# A minibinder against an ABC transporter ATPase

A methionine near the start of a short helix stood out on the target, an ABC transporter ATPase or possibly one domain of it. Nonpolar neighbors surrounded it, with charged side chains farther out. All structures and binding effects described here came from calculation, not experiment.

Target sequence: MIDYKELIPADFAPDSRVWVYQSSRLFMMSEALHVEDLLNNFAANWQSHGAPVKGYGNLFYGQFIILMADERATGVSGCSTDSSVRLIKQIEQLFKVNMFDRQMLSFLVKDKVQMLPLSQLQYAVNNNFISPDTLYFNNLVQTKEELENKWLIPVKDSWLAKRVTMSL

Starting binder, 64 residues: MKEAIEKFYNRFAPYAEDEEGKEEFIKYMLKRFSGKKAIEDIKEFLKEKNEDLYKKLIEELKKQ

Predicted complex (target, then binder):
């Protein structure tokens, strides 16, 4: 398994803005290649009020779309944010996936992304499907630095730790 | 050659989860790397790294 940090562009500032979108399923390889092409084309042509945005887009673990913007030269506007959301909605339509389900949690278990709804978290903990050391995808990260350091973290270090009762 | 095969595997192995994904993975790998030497390197790599994909490779090679 590739360390996801190797995919993050080194030449973006630490405070670069990040948006994480989680697919409702693993893309097929052919779909992933199409998604990667769409993301590369979007990032290359991303604009704010006619000025180019220094942008990046990639697919992580075959299931997470991550967009990044380095705002040192050009800040992201409402119009440029709207265009990125339109791209995500286009991907939903092309591949029949949901990219906006905020109640679905993702974990890395045996090198695979495993999902369960938030409503099932306590049951999963009680039955030892999830432990304090299980790696969780914290899609709430908002910067490159947070992506590098706080995206894939143990459950015990995440906001989930306050949501559930853990066994000793 | 082996380094390129490893890079391909590391990039695309996550997509090879179900039988359809495994078949797609092998077909793309065989399109990317061609020739007797490449196929032998792929066999050696997958046999050590991922037995399910190795089995799928052997199945695909029999079709050709």
């Amino acid at each position: 398994m590739i360390d996801y940090k190797e995919l993050i562009p080194a030449d973006f500032a630490p405070d670069s803005r990040v948006w994480v979108y989680q697919s409702s399923r693993l893309f097929m390889m052919s779909e992933a290649l199409h998604v990667e092409d769409l993301l590369n084309n979007f990032a290359a042509n991303w604009q704010s009020h006619g000025a180019p945005v220094k942008g990046y887009g990639n697919l992580f673990y075959g299931q997470f779309i991550i967009l990044m913007a380095d705002e040192r030269a050009t800040g992201v506007s409402g119009c440029s944010t709207d265009s990125s959301v339109r791209l995500i909605k286009q991907i939903e339509q092309l591949f029949k996936v949901n990219m906006f389900d905020r109640q679905m949690l993702s974990f890395l278990v045996k090198d695979k992304v495993q999902m369960l709804p938030l409503s099932q978290l306590q049951y999963a903990v009680n039955n030892n499907f999830i432990s304090p050391d299980t790696l969780y995808f914290n899609n709430l990260v908002q910067t490159k630095e947070e992506l590098e350091n706080k995206w894939l973290i143990p459950v015990k270090d995440s906001w989930l730790a306050k949501r559930v009762t853990m066994s000793l | 050659m082996k380094e390129a095969i490893e890079k391909f595997y590391n990039r695309f192995a996550p997509y090879a989860e179900d039988e359809e994904g495994k078949e797609e993975f092998i077909k793309y790998m065989l399109k990317r790397f061609s020739g007797k030497k490449a196929i032998e390197d792929i066999k050696e790599f997958l046999k050590e790294k991922n037995e399910d994909l190795y089995k799928k490779l052997i199945e695909e090679l029999k079709k050709q």

The starting binder laid Phe8, Phe12 and Tyr15 from helix 1, and Glu24 and Tyr28 from helix 2, against that methionine, the target's Met29. Binder Arg11 and Glu17 formed salt bridges with target Glu36 and Lys112, respectively. Each edit was made to the binder and judged against the best design so far.

## Around the target's Met29 and Lys112

E24R, in helix 2, weakened predicted binding. The glutamate had accepted hydrogen bonds from the backbone of target Met29 and Ser30 and from the Ser30 side chain. Arginine, a donor, could not be expected to fill that role, and the variant had no reliable placement on the target.

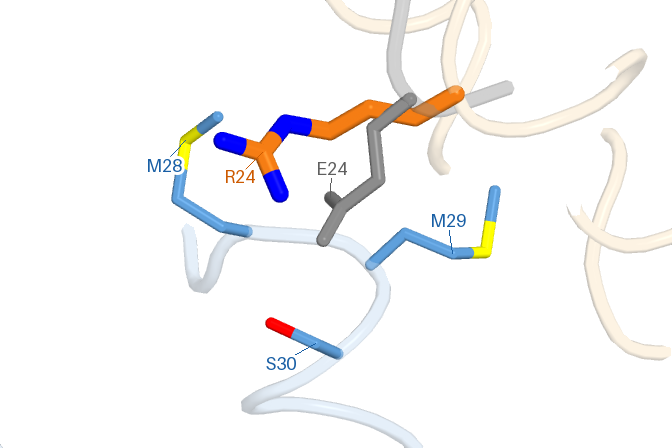
E24R beside target Met28, Met29 and Ser30, with the old side chain gray, the new one orange and target residues blue. Here and below, any dashes link polar atoms that lie close in one sampled model; the text goes by what most predictions agree on, which may be fewer bonds.

E17S, in the loop between the helices, left predicted binding about the same. Glu17 had rested against target Leu26 and Lys112, whereas serine only grazed them and lost the salt bridge. That ion pair apparently contributed little, and the edit was not kept.

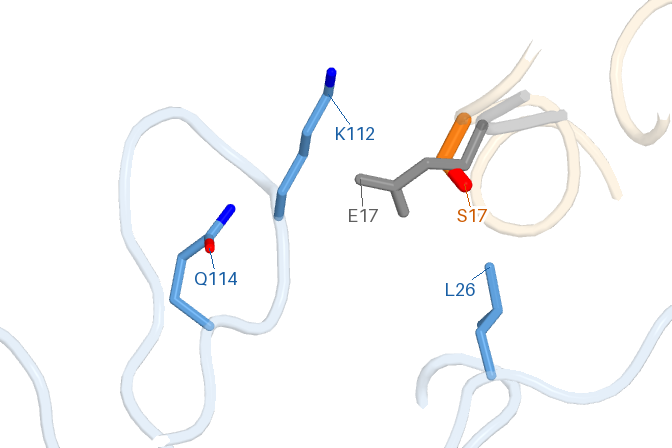
E17S near target Leu26, Lys112 and Gln114.

With Y15R, at the end of helix 1, predicted binding was weaker. The tyrosine had lain against target Met29, Ala32 and Gly62, and the arginine variant could not be positioned with confidence. A flexible, charged side chain was probably a poor match for this largely nonpolar patch.

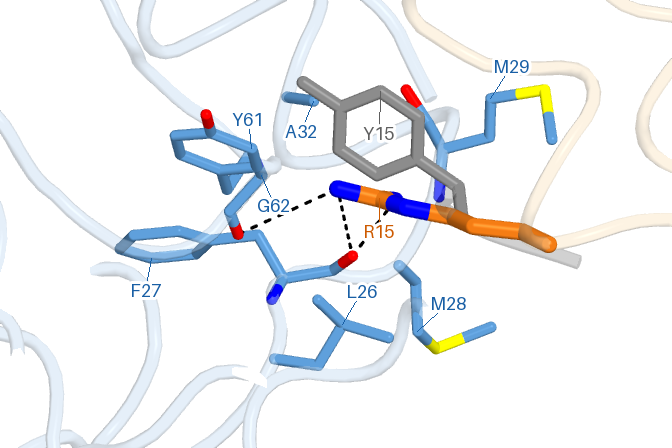
Y15R among target Phe27, Met29, Ala32 and Gly62.

Y15F also gave weaker predicted binding. Phenylalanine retained the ring that had met target Met29, yet the arrangement of the complex became uncertain. This suggested a role for the hydroxyl, although the starting contacts did not reveal one.

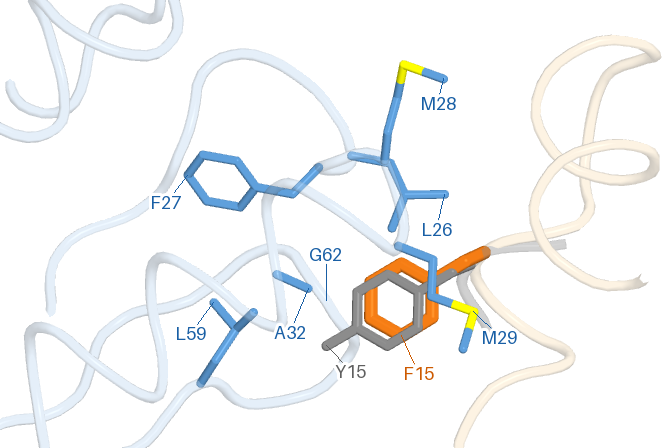
Y15F beside target Phe27, Met29, Ala32 and Leu59.

Predicted binding fell with Y15Q too. Glutamine offered a polar tip without a ring to cover target Met29 and Ala32, and no dependable binding mode emerged. The site seemed to need tyrosine's ring and hydroxyl together.

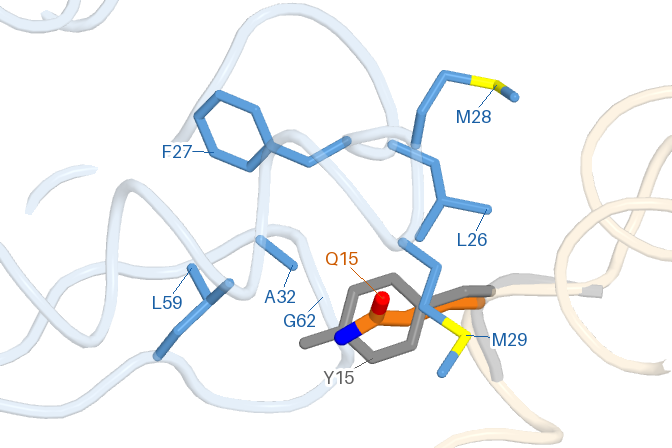
Y15Q laid onto the earlier design's pose, near target Met29, Ala32 and Gly62.

E24V made predicted binding weaker. Valine could not reproduce the glutamate's hydrogen bonds to target Met29 and Ser30, and the binder's position was left in doubt. As with arginine, losing an acceptor was a plausible cause, so the starting binder remained the best design so far.

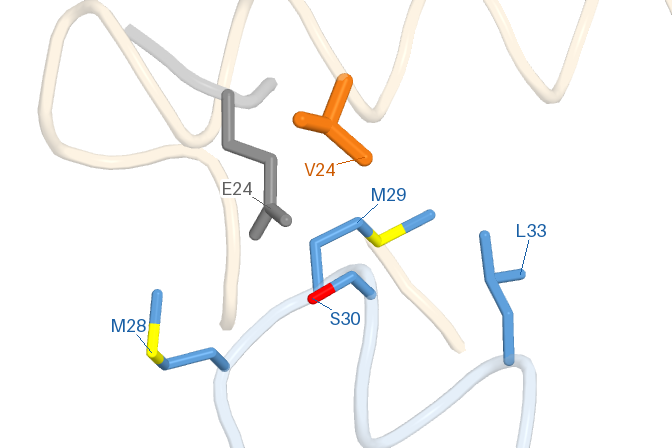
E24V next to target Met29, Ser30 and Leu33.

## Late helix 1 and the loop

N10Y, in helix 1, led to weaker predicted binding. Asn10 had only brushed target Ile2, and the tyrosine variant yielded no trustworthy complex. So faint an original contact did little to explain the loss.

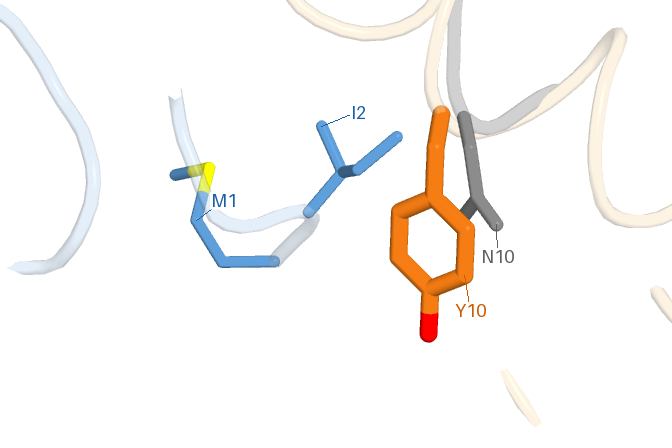
N10Y near target Met1 and Ile2.

P14Y, late in helix 1, strengthened predicted binding and became the best design so far. Proline had scarcely reached target Leu26, while tyrosine lay against Leu26 and Tyr61 and hydrogen-bonded to the Val113 backbone. The added ring and polar anchor probably supplied the gain.

The binder also shifted. Its Asn10 met target Leu7, and its Arg11 settled against target Glu36 and hydrogen-bonded to Asn58. Meanwhile, binder Glu20 left target Met28, and binder Glu24 lost its hydrogen bonds to the target backbone.

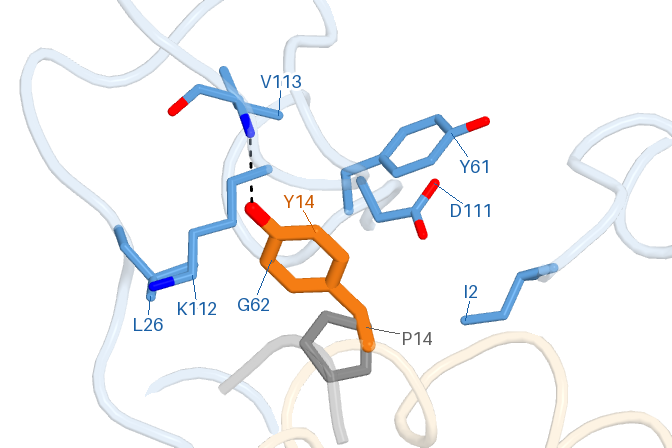
P14Y among target Leu26, Tyr61, Lys112 and Val113.

E17W, made on this new design, left predicted binding far weaker. The salt bridge to target Lys112 was no longer possible, and the binder could not be placed reliably. Since serine had been tolerated here, tryptophan's bulk was a likelier problem than the missing charge.

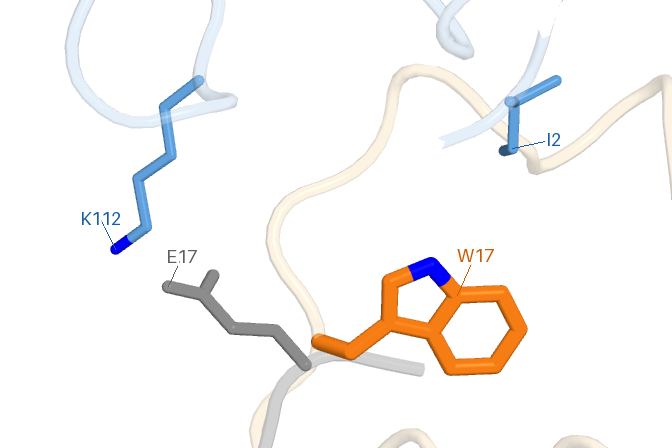
E17W laid onto the earlier design's pose, with target Ile2 and Lys112.

## Along both helices

Predicted binding was much weaker with Y28R, in helix 2. The tyrosine had covered target Met29 and Leu33, and its replacement left the docking uncertain. Arginine presumably could not substitute for a flat ring over these greasy side chains.

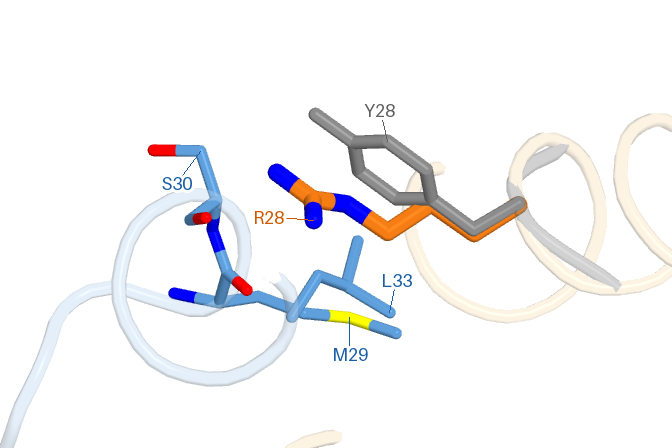
Y28R laid onto the earlier design's pose, beside target Met29, Ser30 and Leu33.

N10Y, now made alongside Tyr14, gave stronger predicted binding and was carried forward. Asparagine had contacted target Leu7, and the larger tyrosine reached both Leu7 and Glu6. The same edit had hurt the starting binder, so the shift that accompanied P14Y had probably brought position 10 opposite a surface a ring could use.

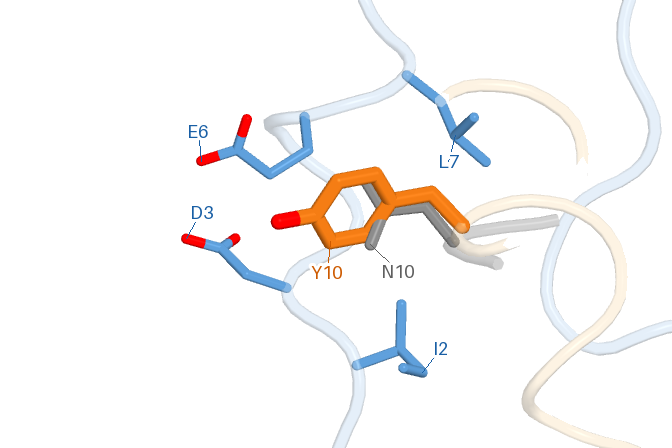
N10Y against target Ile2, Asp3, Glu6 and Leu7.

Y28F weakened predicted binding. Both rings touched target Met29, Ser30 and Leu33, so the contacts did not account for the difference. Tyrosine remained the preferred residue at this position.

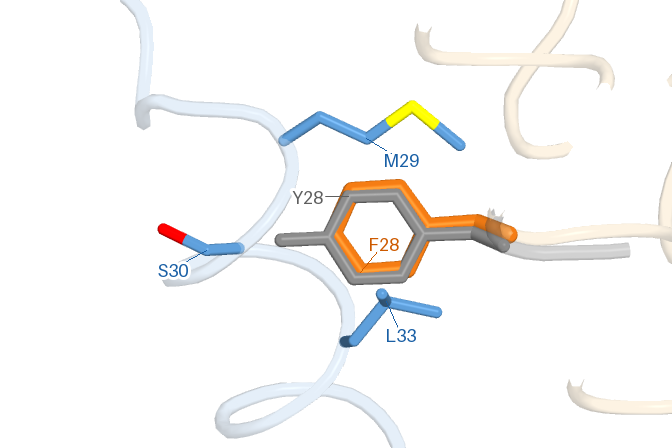
Y28F alongside target Met29, Ser30 and Leu33.

R32P, farther along helix 2, produced far weaker predicted binding. Arg32 had formed a salt bridge with target Glu36, and the proline variant had no convincing fit. Proline both removed the charge and tended to disrupt helices, and this design could not separate the two effects.

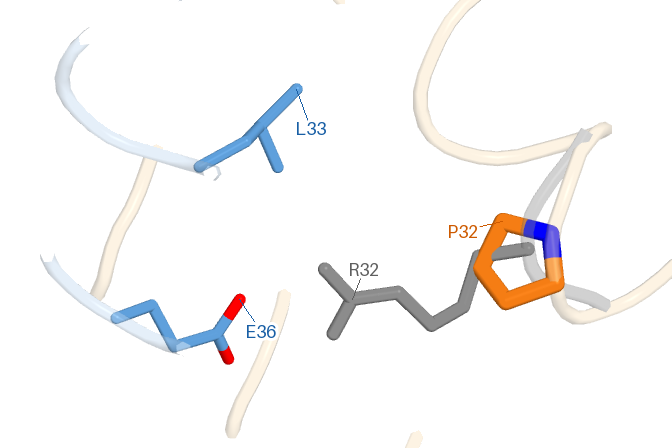
R32P laid onto the earlier design's pose, near target Leu33 and Glu36.

After F25L, also in helix 2, predicted binding dropped sharply. Leucine still touched target Met29, as phenylalanine had, leaving no obvious explanation at the interface. The larger ring may have helped hold the binder's own helices in place.

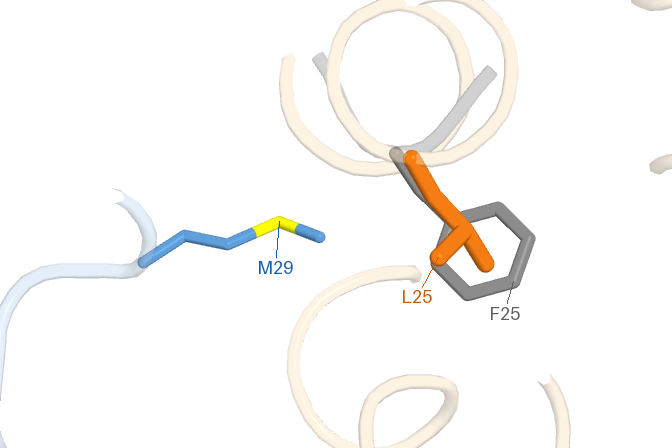
F25L beside target Met29.

Y15W made predicted binding much weaker. By this stage, Tyr15 nestled against target Leu26 through Met29, Ala32 and Gly62, and hydrogen-bonded to the Phe27 backbone. With tryptophan, the model gave no secure placement. Like the other replacements here, it probably failed to match tyrosine's combination of shape and hydroxyl.

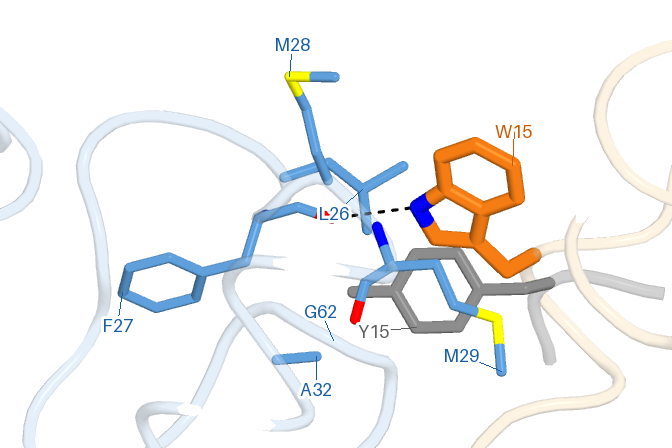
Y15W among target Leu26, Phe27, Met29, Ala32 and Gly62.

## The charged rim and the middle of helix 1

With E6R, early in helix 1, predicted binding was stronger, and this became the best design so far. The binder's Glu6 had sat close to the target's Glu6, a pairing of like charges. Arginine formed a salt bridge with that target residue and a hydrogen bond to its backbone, probably turning repulsion into attraction. Binder Arg11 lost its packing against target Asn58.

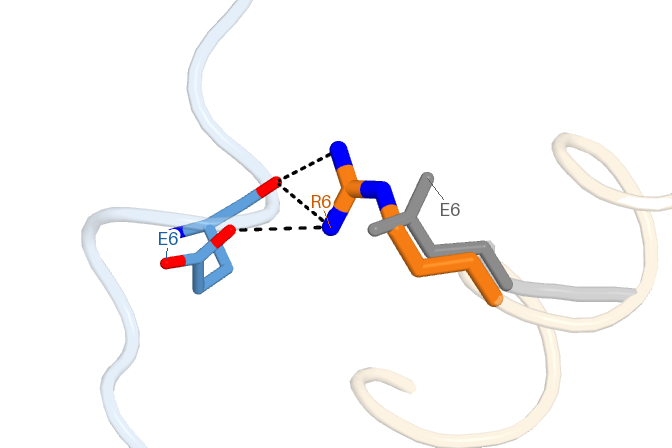
E6R facing target Glu6.

R11T, in the middle of helix 1, strengthened predicted binding and was retained. Arginine had touched target Leu7, formed a salt bridge with Glu36 and hydrogen-bonded to Asn58. Threonine kept only the bond to Asn58, but binder Lys7 gained a hydrogen bond to target Asn40, and binder Phe25 regained contact with target Met29. The shorter side chain may have let the surfaces settle together more comfortably.

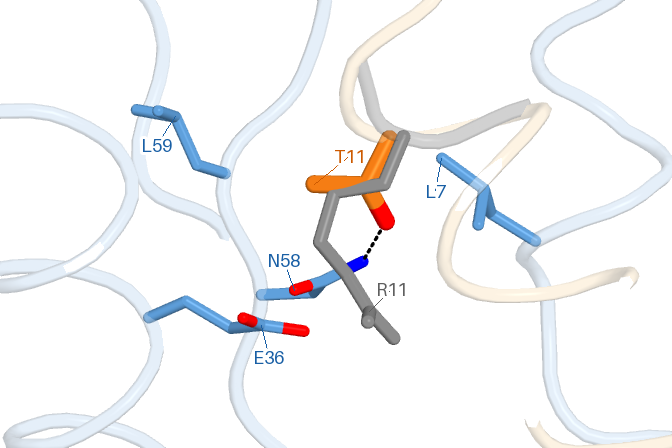
R11T among target Leu7, Glu36, Asn58 and Leu59.

Predicted binding weakened with F12L, the next position along. Phenylalanine had spanned target Met29, Ala32, Leu33 and Glu36, whereas leucine reached only Leu33. Binder Thr11 picked up target Leu59, and binder Arg32 formed a salt bridge with target Asp37, but these gains apparently did not repay the lost coverage.

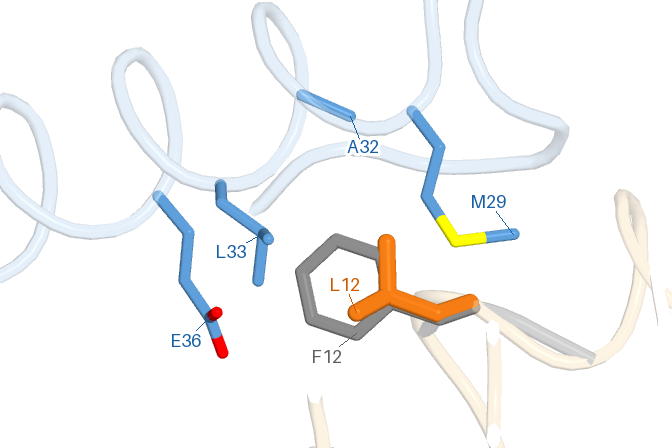
F12L beside target Met29, Ala32, Leu33 and Glu36.

E17R, back in the loop, made little difference to predicted binding and was not adopted. The salt bridge with target Lys112 gave way to contact between like charges, while binder Tyr15 gained a hydrogen bond to the target's Gly62 backbone. Together with the serine result, this suggested that charge mattered little here.

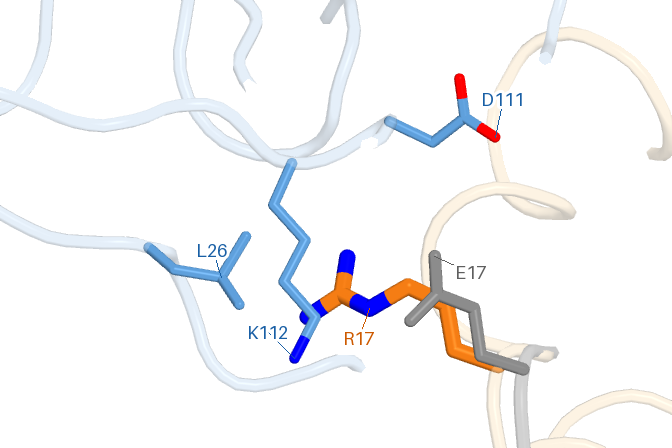
E17R near target Leu26, Asp111 and Lys112.

## The complete interface

The best design overall combined P14Y, N10Y, E6R and R11T. Its predicted binding was far stronger than that of the starting binder, and its interface was modelled with confidence. Arg6's salt bridge did not appear among the final contacts, so that pairing remained less certain.

Final binder: MKEAIRKFYYTFAYYAEDEEGKEEFIKYMLKRFSGKKAIEDIKEFLKEKNEDLYKKLIEELKKQ

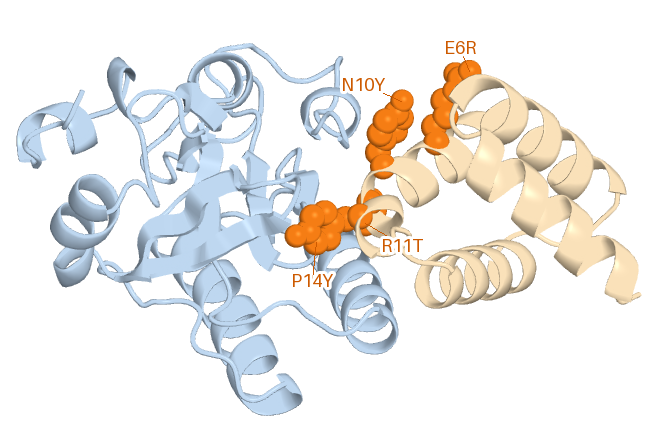
The whole final complex, with the target pale blue, the binder pale orange and the side chains that differ from the start shown as orange spheres.

## What this target wants

The predictions favored an aromatic cluster around target Met29, Ala32 and Leu33, supplied by binder Phe12, Tyr15, Phe25 and Tyr28. Position 15 was especially selective, with tyrosine preferred over every alternative tried. Binder Tyr14 extended the interface to target Leu26, Tyr61 and the Val113 backbone. Tyrosine at binder position 10 helped near target Leu7, but only once Tyr14 was present.

At the rim, the predictions favored arginine at binder position 6 and a short, polar threonine at 11, facing target Asn58. They also supported keeping binder Arg32 opposite target Glu36, and glutamate at binder position 24, though that position was tested only before the shift. Loop position 17 accepted serine or either charge.

The binder changes to avoid, according to the predictions, were leucine in place of the phenylalanines at 12 and 25, replacement of the tyrosines at 15 and 28 even by phenylalanine, tryptophan at 17, and proline within helix 2.